The target is a PF0610-like rubredoxin-like zinc beta-ribbon domain-containing protein from a Candidatus Lokiarchaeota archaeon, or possibly one domain of it: MNEFNKWKTRRERLLEILEIDGKIDDLKIIMREMEYPSKKSLILDIAHIAKSLVYKGKKIFVVPSSCGLCEYIFKQKGFKLKIPSKCPKCKGERILWPSIKIGE

The starting design is an 89-residue minibinder: NKKEYKKIFEELVKIDKEFAEDYSADSFSEYYELNKENMDDESAKDIIEYADEILEAADEGLYSEKEKKSIEEVKKLREKLQKLLKENQ

Here is the predicted structure of the unmutated complex.
């Protein structure tokens, strides 16, 4: 990481990653490496970033959370990600986190 | 107490729908639709967990003034549900 990145906010750094890579496949790694204090703070930053990208004319695609045990797929609405801790169908706690992509 | 759990849960679902789309805790509606016929103590514990996620986010300052009244109501309903759980033990 170069010295320039030290002066950006966490949200600005996340926006750069998404714009450069075109996607974020592993939000658990992002949360840990960028030191987000909670899932909700990460989710809110992503919602803000997604709105700004749509304003710039980009398209955002969300792959919803799912249950790793019963394959239930969580409903996804807008750009607010859901990262639940428990499946509402089977009550299992093996949750596959969502991912996001920039499309054309 | 199944009727009481269901009534509290229905109120939480209504509050969830009042949130702005970006701040909605959509999980109440989804959980309600899948579990409304089988409300038991485990359901009550799960509902409290969802409510606590909202209250934690509120403590972190992630909601705006628009949601303040709704956050207060979530707290009240969560505490009511916890009291009912204690009475059943």
């Amino acid at each position: 990481m170069n010295e320039f990145n030290k002066w950006k906010t966490r949200r600005e750094r996340l926006l750069e990653i998404l714009e450069i890579d075109g996607k974020i496949d592993d939000l658990k790694i992002i949360m840990r490496e960028m030191e987000y204090p909670s899932k909700k703070s990460l989710i809110l930053d992503i919602a803000h970033i997604a709105k700004s990208l749509v304003y710039k004319g980009k398209k955002i695609f969300v792959v919803p959370s799912s249950c790793g045990l019963c394959e239930y797929i969580f409903k996804q609405k807008g750009f607010k990600l859901k990262i639940p801790s428990k499946c509402p169908k089977c009550k299992g706690e093996r949750i596959l986190w969502p991912s996001i992509k920039i499309g054309e | 107490n199944k009727k009481e759990y269901k009534k509290i849960f229905e109120e939480l679902v209504k509050i969830d729908k009042e949130f702005a789309e970006d701040y909605s805790a959509d999980s109440f509606s989804e959980y309600y639709e899948l579990n409304k016929e089988n409300m038991d103590d485990e359901s009550a514990k799960d509902i409290i967990e969802y409510a606590d996620e909202i209250l934690e986010a509120a403590d972190e300052g992630l909601y705006s003034e628009k949601e303040k009244k709704s956050i207060e109501e979530v707290k009240k309903l969560r505490e009511k549900l916890q009291k009912l759980l204690k009475e059943n033990q």

The site on the target spans a helical surface, including Lys40, Leu44, Ala47, His48 and Lys51, and loops running from Tyr72 to Lys91. All structures and binding changes described here are computed rather than measured. Each design is made from the baseline, the best sequence so far, and compared with it. Mutations always belong to the binder. The first baseline is the starting design, which has no reliable predicted position on the target.

Design 1, Glu30Gln + Glu60Asp, is predicted to bind less tightly than the baseline. It neutralizes an acid in helix 2 and shortens another in helix 3. Neither sequence docks convincingly, so no contact explains the difference.

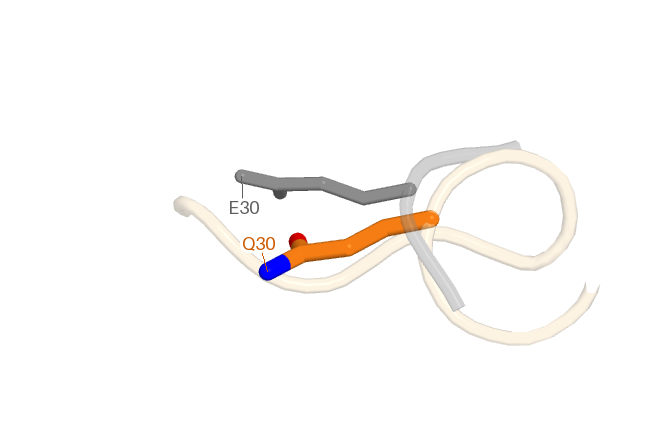
Glu30Gln, with the old side chain in gray and the new in orange; target residues, blue in these close-ups, are too distant to be drawn. These views use one predicted model apiece and draw its polar contacts as dashes; only those that persist from model to model count as bonds in the text.

In design 2, Tyr23Asp + Asp46Gln + Glu53His weakens the predicted association. A loop trades an aromatic ring for a carboxylate, and helix 3 loses two acids. The binder's placement remains uncertain.

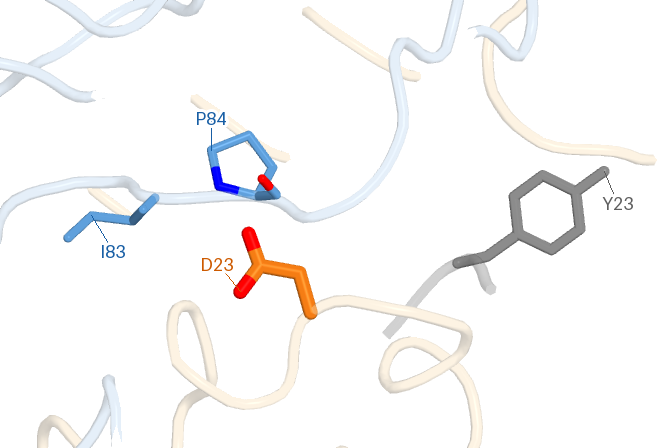
Tyr23Asp, shown with target Ile83 and Pro84.

For design 3, Glu30His + Glu53Arg, the computed binding outlook is negative. There is again no dependable complex to inspect, although replacing acids with histidine and arginine might be a poor match for a site with so many lysines.

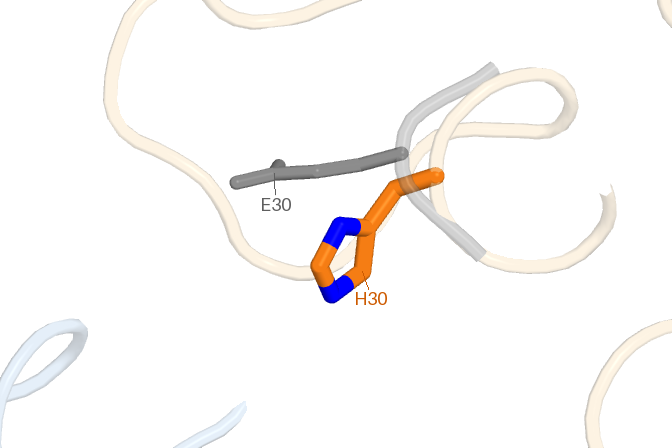
Glu30His, with no target residue near enough to draw.

Design 4, Asn35Val + Leu62Phe, is expected to bind more weakly than the baseline. It puts a hydrophobic side chain in helix 2 and a ring in the loop after helix 3, without settling the binder on the target.

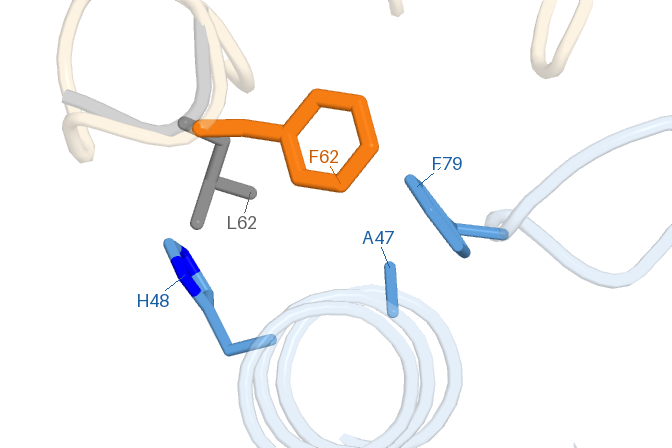
Leu62Phe, shown with target Ala47, His48 and Phe79.

In design 5, Asp26Glu + Tyr31Met + Leu62Ser lowers the predicted affinity. A loop acid lengthens, helix 2 loses a ring, and position 62 becomes small and polar. The docking is too uncertain to suggest a cause.

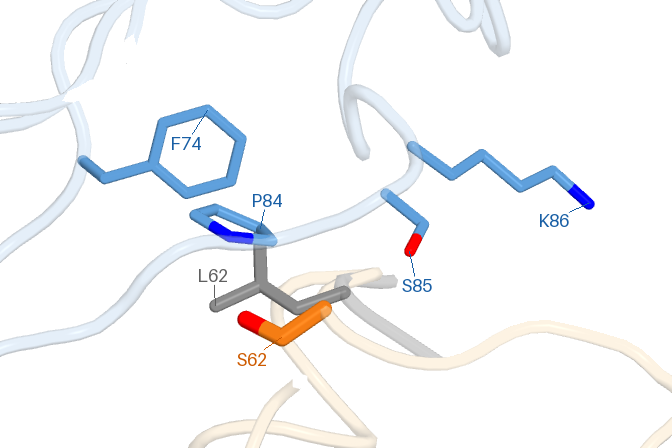
Leu62Ser, shown with target Phe74, Pro84, Ser85 and Lys86.

For design 6, Ser24Pro + Ser43Ala + Glu53Asp, the modelled outlook is unfavorable. Proline restricts the loop, while helix 3 loses a hydroxyl and has an acid shortened. No trustworthy interface emerges, and the starting design remains the baseline.

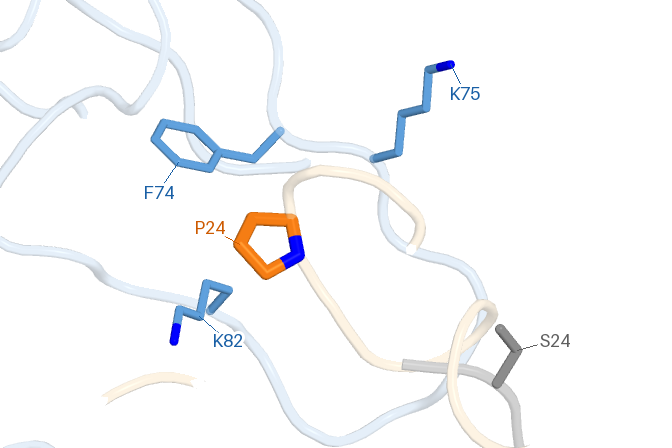
Ser24Pro, shown with target Phe74, Lys75 and Lys82.

Design 7, Ser27Tyr + Leu34Phe, is predicted to bind more tightly than the baseline, and it adopts a well-defined position. The new residues lie two turns apart on the same face of helix 2. Tyr27 rests against target Phe74, Pro84 and Pro88 and hydrogen-bonds to the backbone of Lys86. Phe34 lies against target Tyr72, Pro88 and Lys89.

Aromatic rings offer broad, rigid surfaces to prolines, other rings and the hydrocarbon stems of lysines. The pair probably supplies an anchor that serine and leucine could not, though their separate shares are unknown. Both mutations are carried forward in the new baseline.

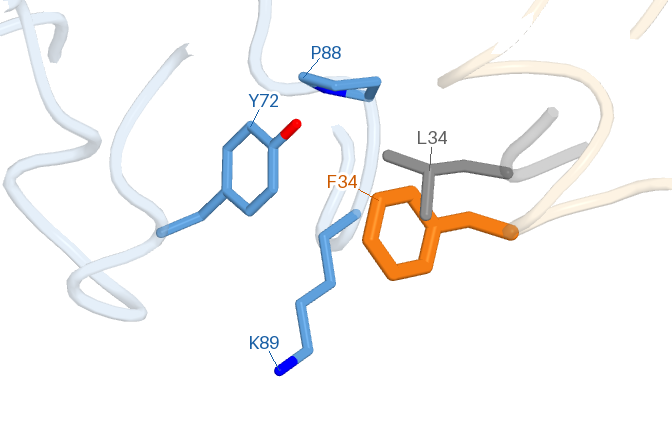
Leu34Phe, shown with target Tyr72, Pro88 and Lys89.

In design 8, Tyr31Asn + Glu49Arg + Glu53Leu greatly weakens the predicted association. In the baseline, binder Tyr31 leans on target Pro88, Glu49 forms a salt bridge with target Lys86, and Glu53 hydrogen-bonds to target Ser85. Asparagine lacks the ring, arginine brings like charge toward the lysine, and leucine's side chain cannot hydrogen-bond. Any of these could explain why the binder no longer docks reliably.

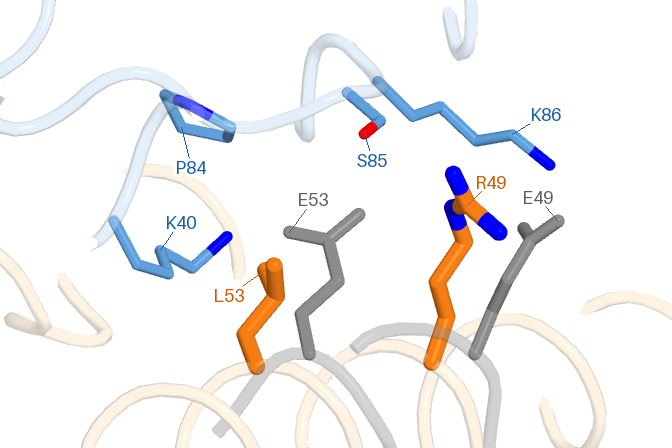
Glu53Leu and Glu49Arg laid onto the baseline pose, with target Lys40, Pro84, Ser85 and Lys86.

For design 9, Tyr27Gly + Leu62Met, the computed outlook is negative, and the defined pose disappears. Glycine removes the ring that met target Phe74, Pro84 and Pro88, and it also tends to destabilize helices. Binder Leu62 had bonded to target Lys80 through its backbone, which methionine retains. Position 27 is therefore the likelier cause, though it is not tested alone.

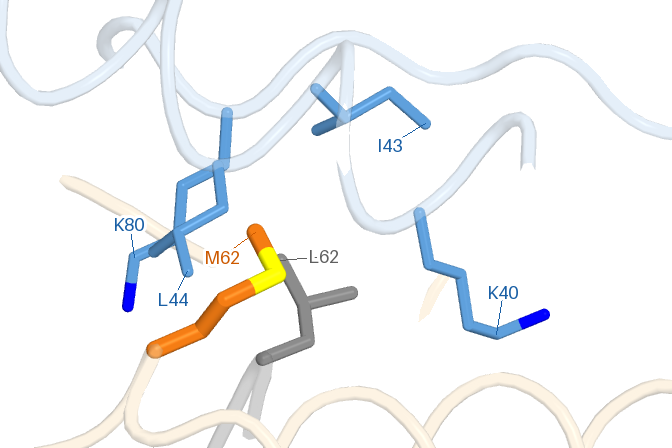
Leu62Met, shown with target Lys40, Ile43, Leu44 and Lys80.

Design 10, Phe34Trp + Glu60Asp, is predicted to bind about as tightly as the baseline. Trp34 keeps the contact with target Lys89 but gives up Tyr72 and Pro88. The shorter Asp60 still touches target Lys40 but loses the hydrogen bond to Ser38. These losses appear to be tolerated, so a drawn contact need not be an essential one. Neither mutation is kept.

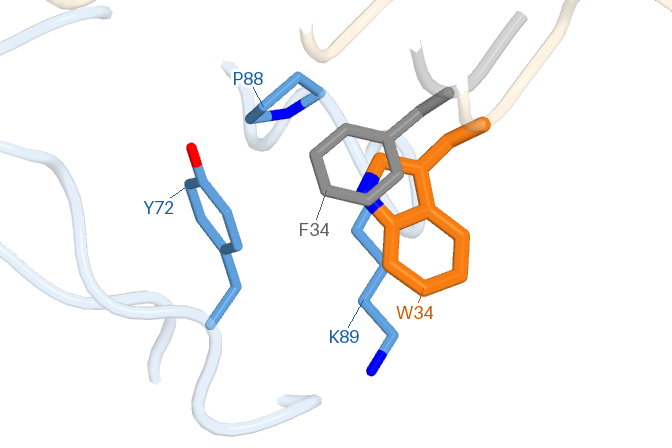
Phe34Trp, shown with target Tyr72, Pro88 and Lys89.

In design 11, Glu30Lys + Phe34Tyr + Leu62Ala sharply reduces the predicted affinity and leaves the docking uncertain. Binder Glu30 had hydrogen-bonded to target Tyr72 and lain against Lys75, where a lysine would probably be repelled. Tyr34 adds a hydroxyl to the ring beside target Pro88, and Ala62 trims the residue whose backbone met target Lys80. Charge reversal is a plausible cause, but the other mutations may contribute.

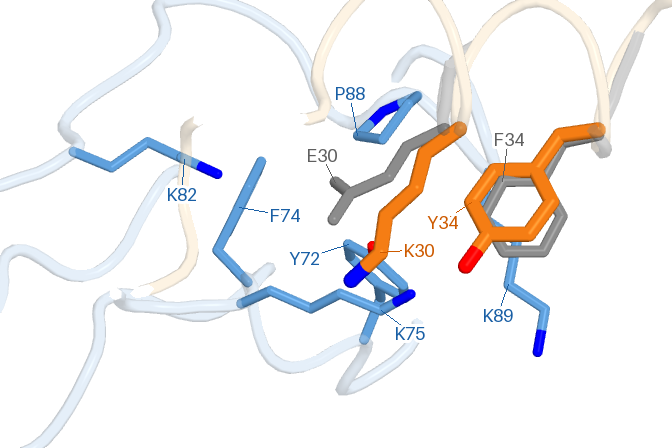
Glu30Lys and Phe34Tyr laid onto the baseline pose, with target Tyr72, Phe74, Lys75, Lys82, Pro88 and Lys89.

For design 12, Ile15Ala + Leu85Val, the modelled outlook is strongly positive. These positions, in helices 1 and 4, make no persistent contact with the target before or after. The gains appear elsewhere: binder Ala25 now meets target Lys82, and binder Asp46 meets target Lys86. Smaller hydrophobic side chains may let the helices settle differently, but the contacts do not reveal a mechanism. This design becomes the baseline.

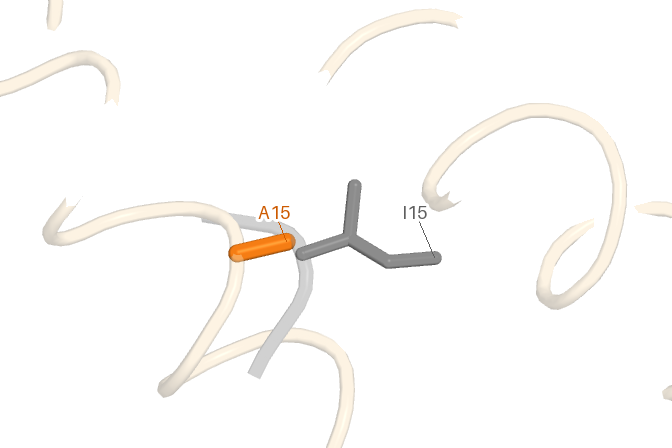
Ile15Ala, with no target residue near enough to draw.

Design 13, Ala20Leu + Glu21Lys, is expected to bind less tightly than the baseline. Loop position 20 stays clear of the target. Glu21 had only grazed target Lys77, and Lys21 grazes both Lys77 and Lys82, a potentially repulsive arrangement. Farther away, binder Glu49 loses its hydrogen bond to target Ser85.

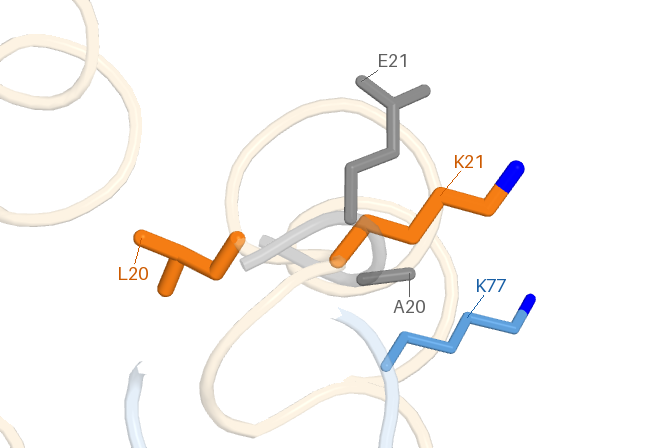
Glu21Lys and Ala20Leu, shown with target Lys77.

In design 14, Phe9Leu + Glu53Asp + Leu55Ile greatly strengthens the predicted association. Position 9 in helix 1 and position 55 in helix 3 have no lasting target contact in either form. At position 53, a salt bridge to target Lys39 gives way to one with Lys80, and the whole binder shifts.

The binder's loop now engages the target's loop. Asp22 makes a backbone-to-backbone hydrogen bond with target Phe79, Tyr23 lies against that same residue, and the Ala25 backbone bonds to target Lys82. Meanwhile, binder Tyr27 leaves target Phe74, Pro84 and the Lys86 backbone. Backbone bonds demand precise geometry, so the new ones may reflect a closer fit. Glu53Asp cannot be credited alone, and it was also part of the unfavorable design 6. All three mutations enter the baseline.

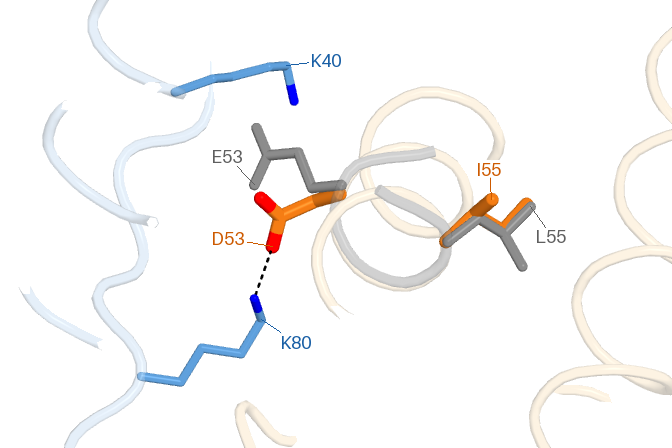
Glu53Asp and Leu55Ile, shown with target Lys40 and Lys80.

For design 15, Glu21Val + Tyr27Phe, the computed outlook is unfavorable. Val21 loses the glutamate's glancing contacts with target Lys77 and Gly78, while Phe27 lies against target Lys82 just as tyrosine did. Such small contact changes explain little, although the lost negative charge may matter, as it may in design 13.

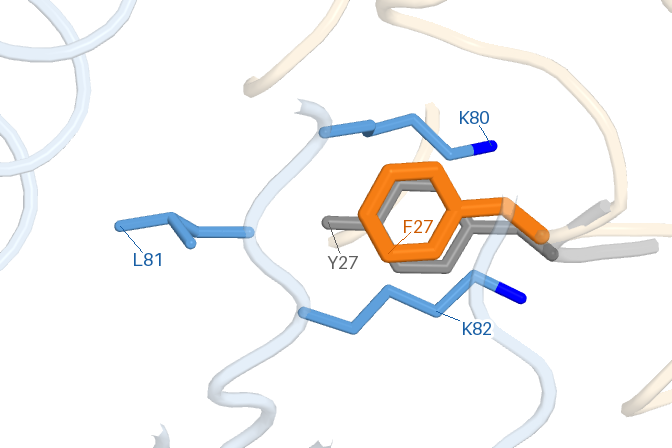
Tyr27Phe, shown with target Lys80, Leu81 and Lys82.

Design 16, Glu42Asp + Glu49Phe, is predicted to bind far less tightly than the baseline. In helix 3, Glu42 had formed a salt bridge with target Lys86; Asp42 keeps the charge but apparently lacks the reach. Glu49 had hydrogen-bonded to both the side chain and backbone of target Ser85, which Phe49 merely rests against.

The binder's loop also loses its backbone bonds to target Phe79 and Lys82, along with the packing of Tyr23. New contacts from binder Glu60 to target Lys40 and from binder Leu62 to target Leu44 evidently do not compensate.

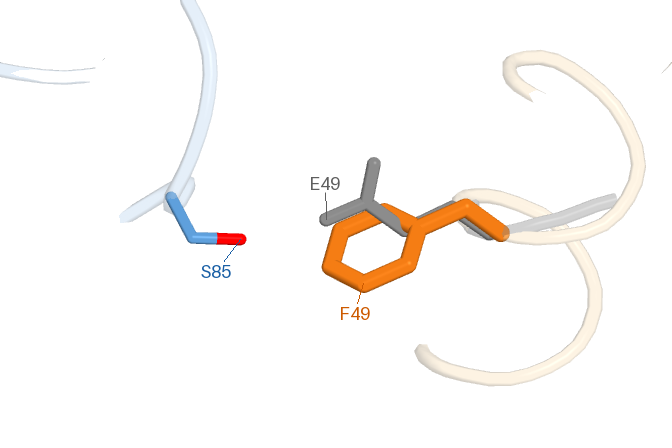
Glu49Phe, shown with target Ser85.

The best design overall is design 14, with far stronger predicted binding than the start and a confidently modelled interface. It carries Phe9Leu + Ile15Ala + Ser27Tyr + Leu34Phe + Glu53Asp + Leu55Ile + Leu85Val: NKKEYKKILEELVKADKEFAEDYSADYFSEYYEFNKENMDDESAKDIIEYADDIIEAADEGLYSEKEKKSIEEVKKLREKLQKLVKENQ

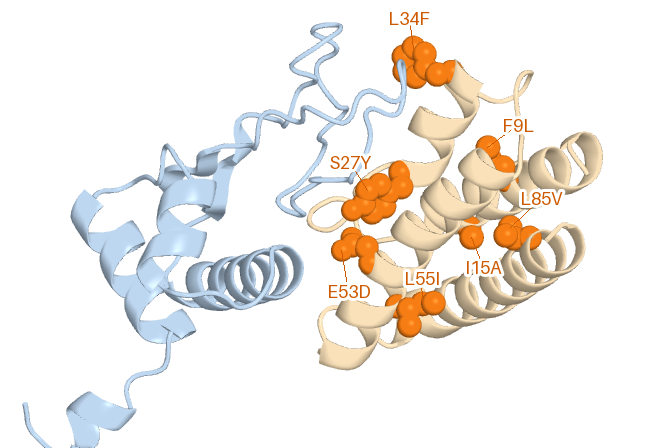
The final complex, with the target in pale blue, the binder in pale orange and side chains that differ from the start as orange spheres.

For this target, the predictions favor a binder with an aromatic face bordered by acids. On helix 2, Tyr27 covers target Lys82, Tyr31 covers Pro88 and Lys91, and Phe34 covers Tyr72, Pro88 and Lys89; tryptophan also appears tolerable at 34. Binder Asn35 adds hydrogen bonds to target Lys91 and the Pro88 backbone.

The acids pair with the target's lysines: Asp26 with Lys77, Glu30 with Lys82, Glu33 with Lys75, Glu42 and Asp46 with Lys86, Asp53 with Lys80, and Glu56 with Lys40. Binder Glu49 and Glu60 hydrogen-bond to target Ser85 and His48, respectively. The binder loop from 22 to 25 lays its backbone against target Phe79 and Lys82, with Tyr23 packing alongside, while binder Leu62 sits against target Ala47, His48 and Lys51.

The predictions disfavor combinations that remove or reverse the charge at binder positions 21, 30 and 49, shorten Glu42, or strip the rings from 27 and 31. Because the mutations came in groups, these are tendencies rather than rules for single residues. Both large predicted gains involve modest hydrophobic substitutions away from the interface, so the binder's own packing also deserves attention.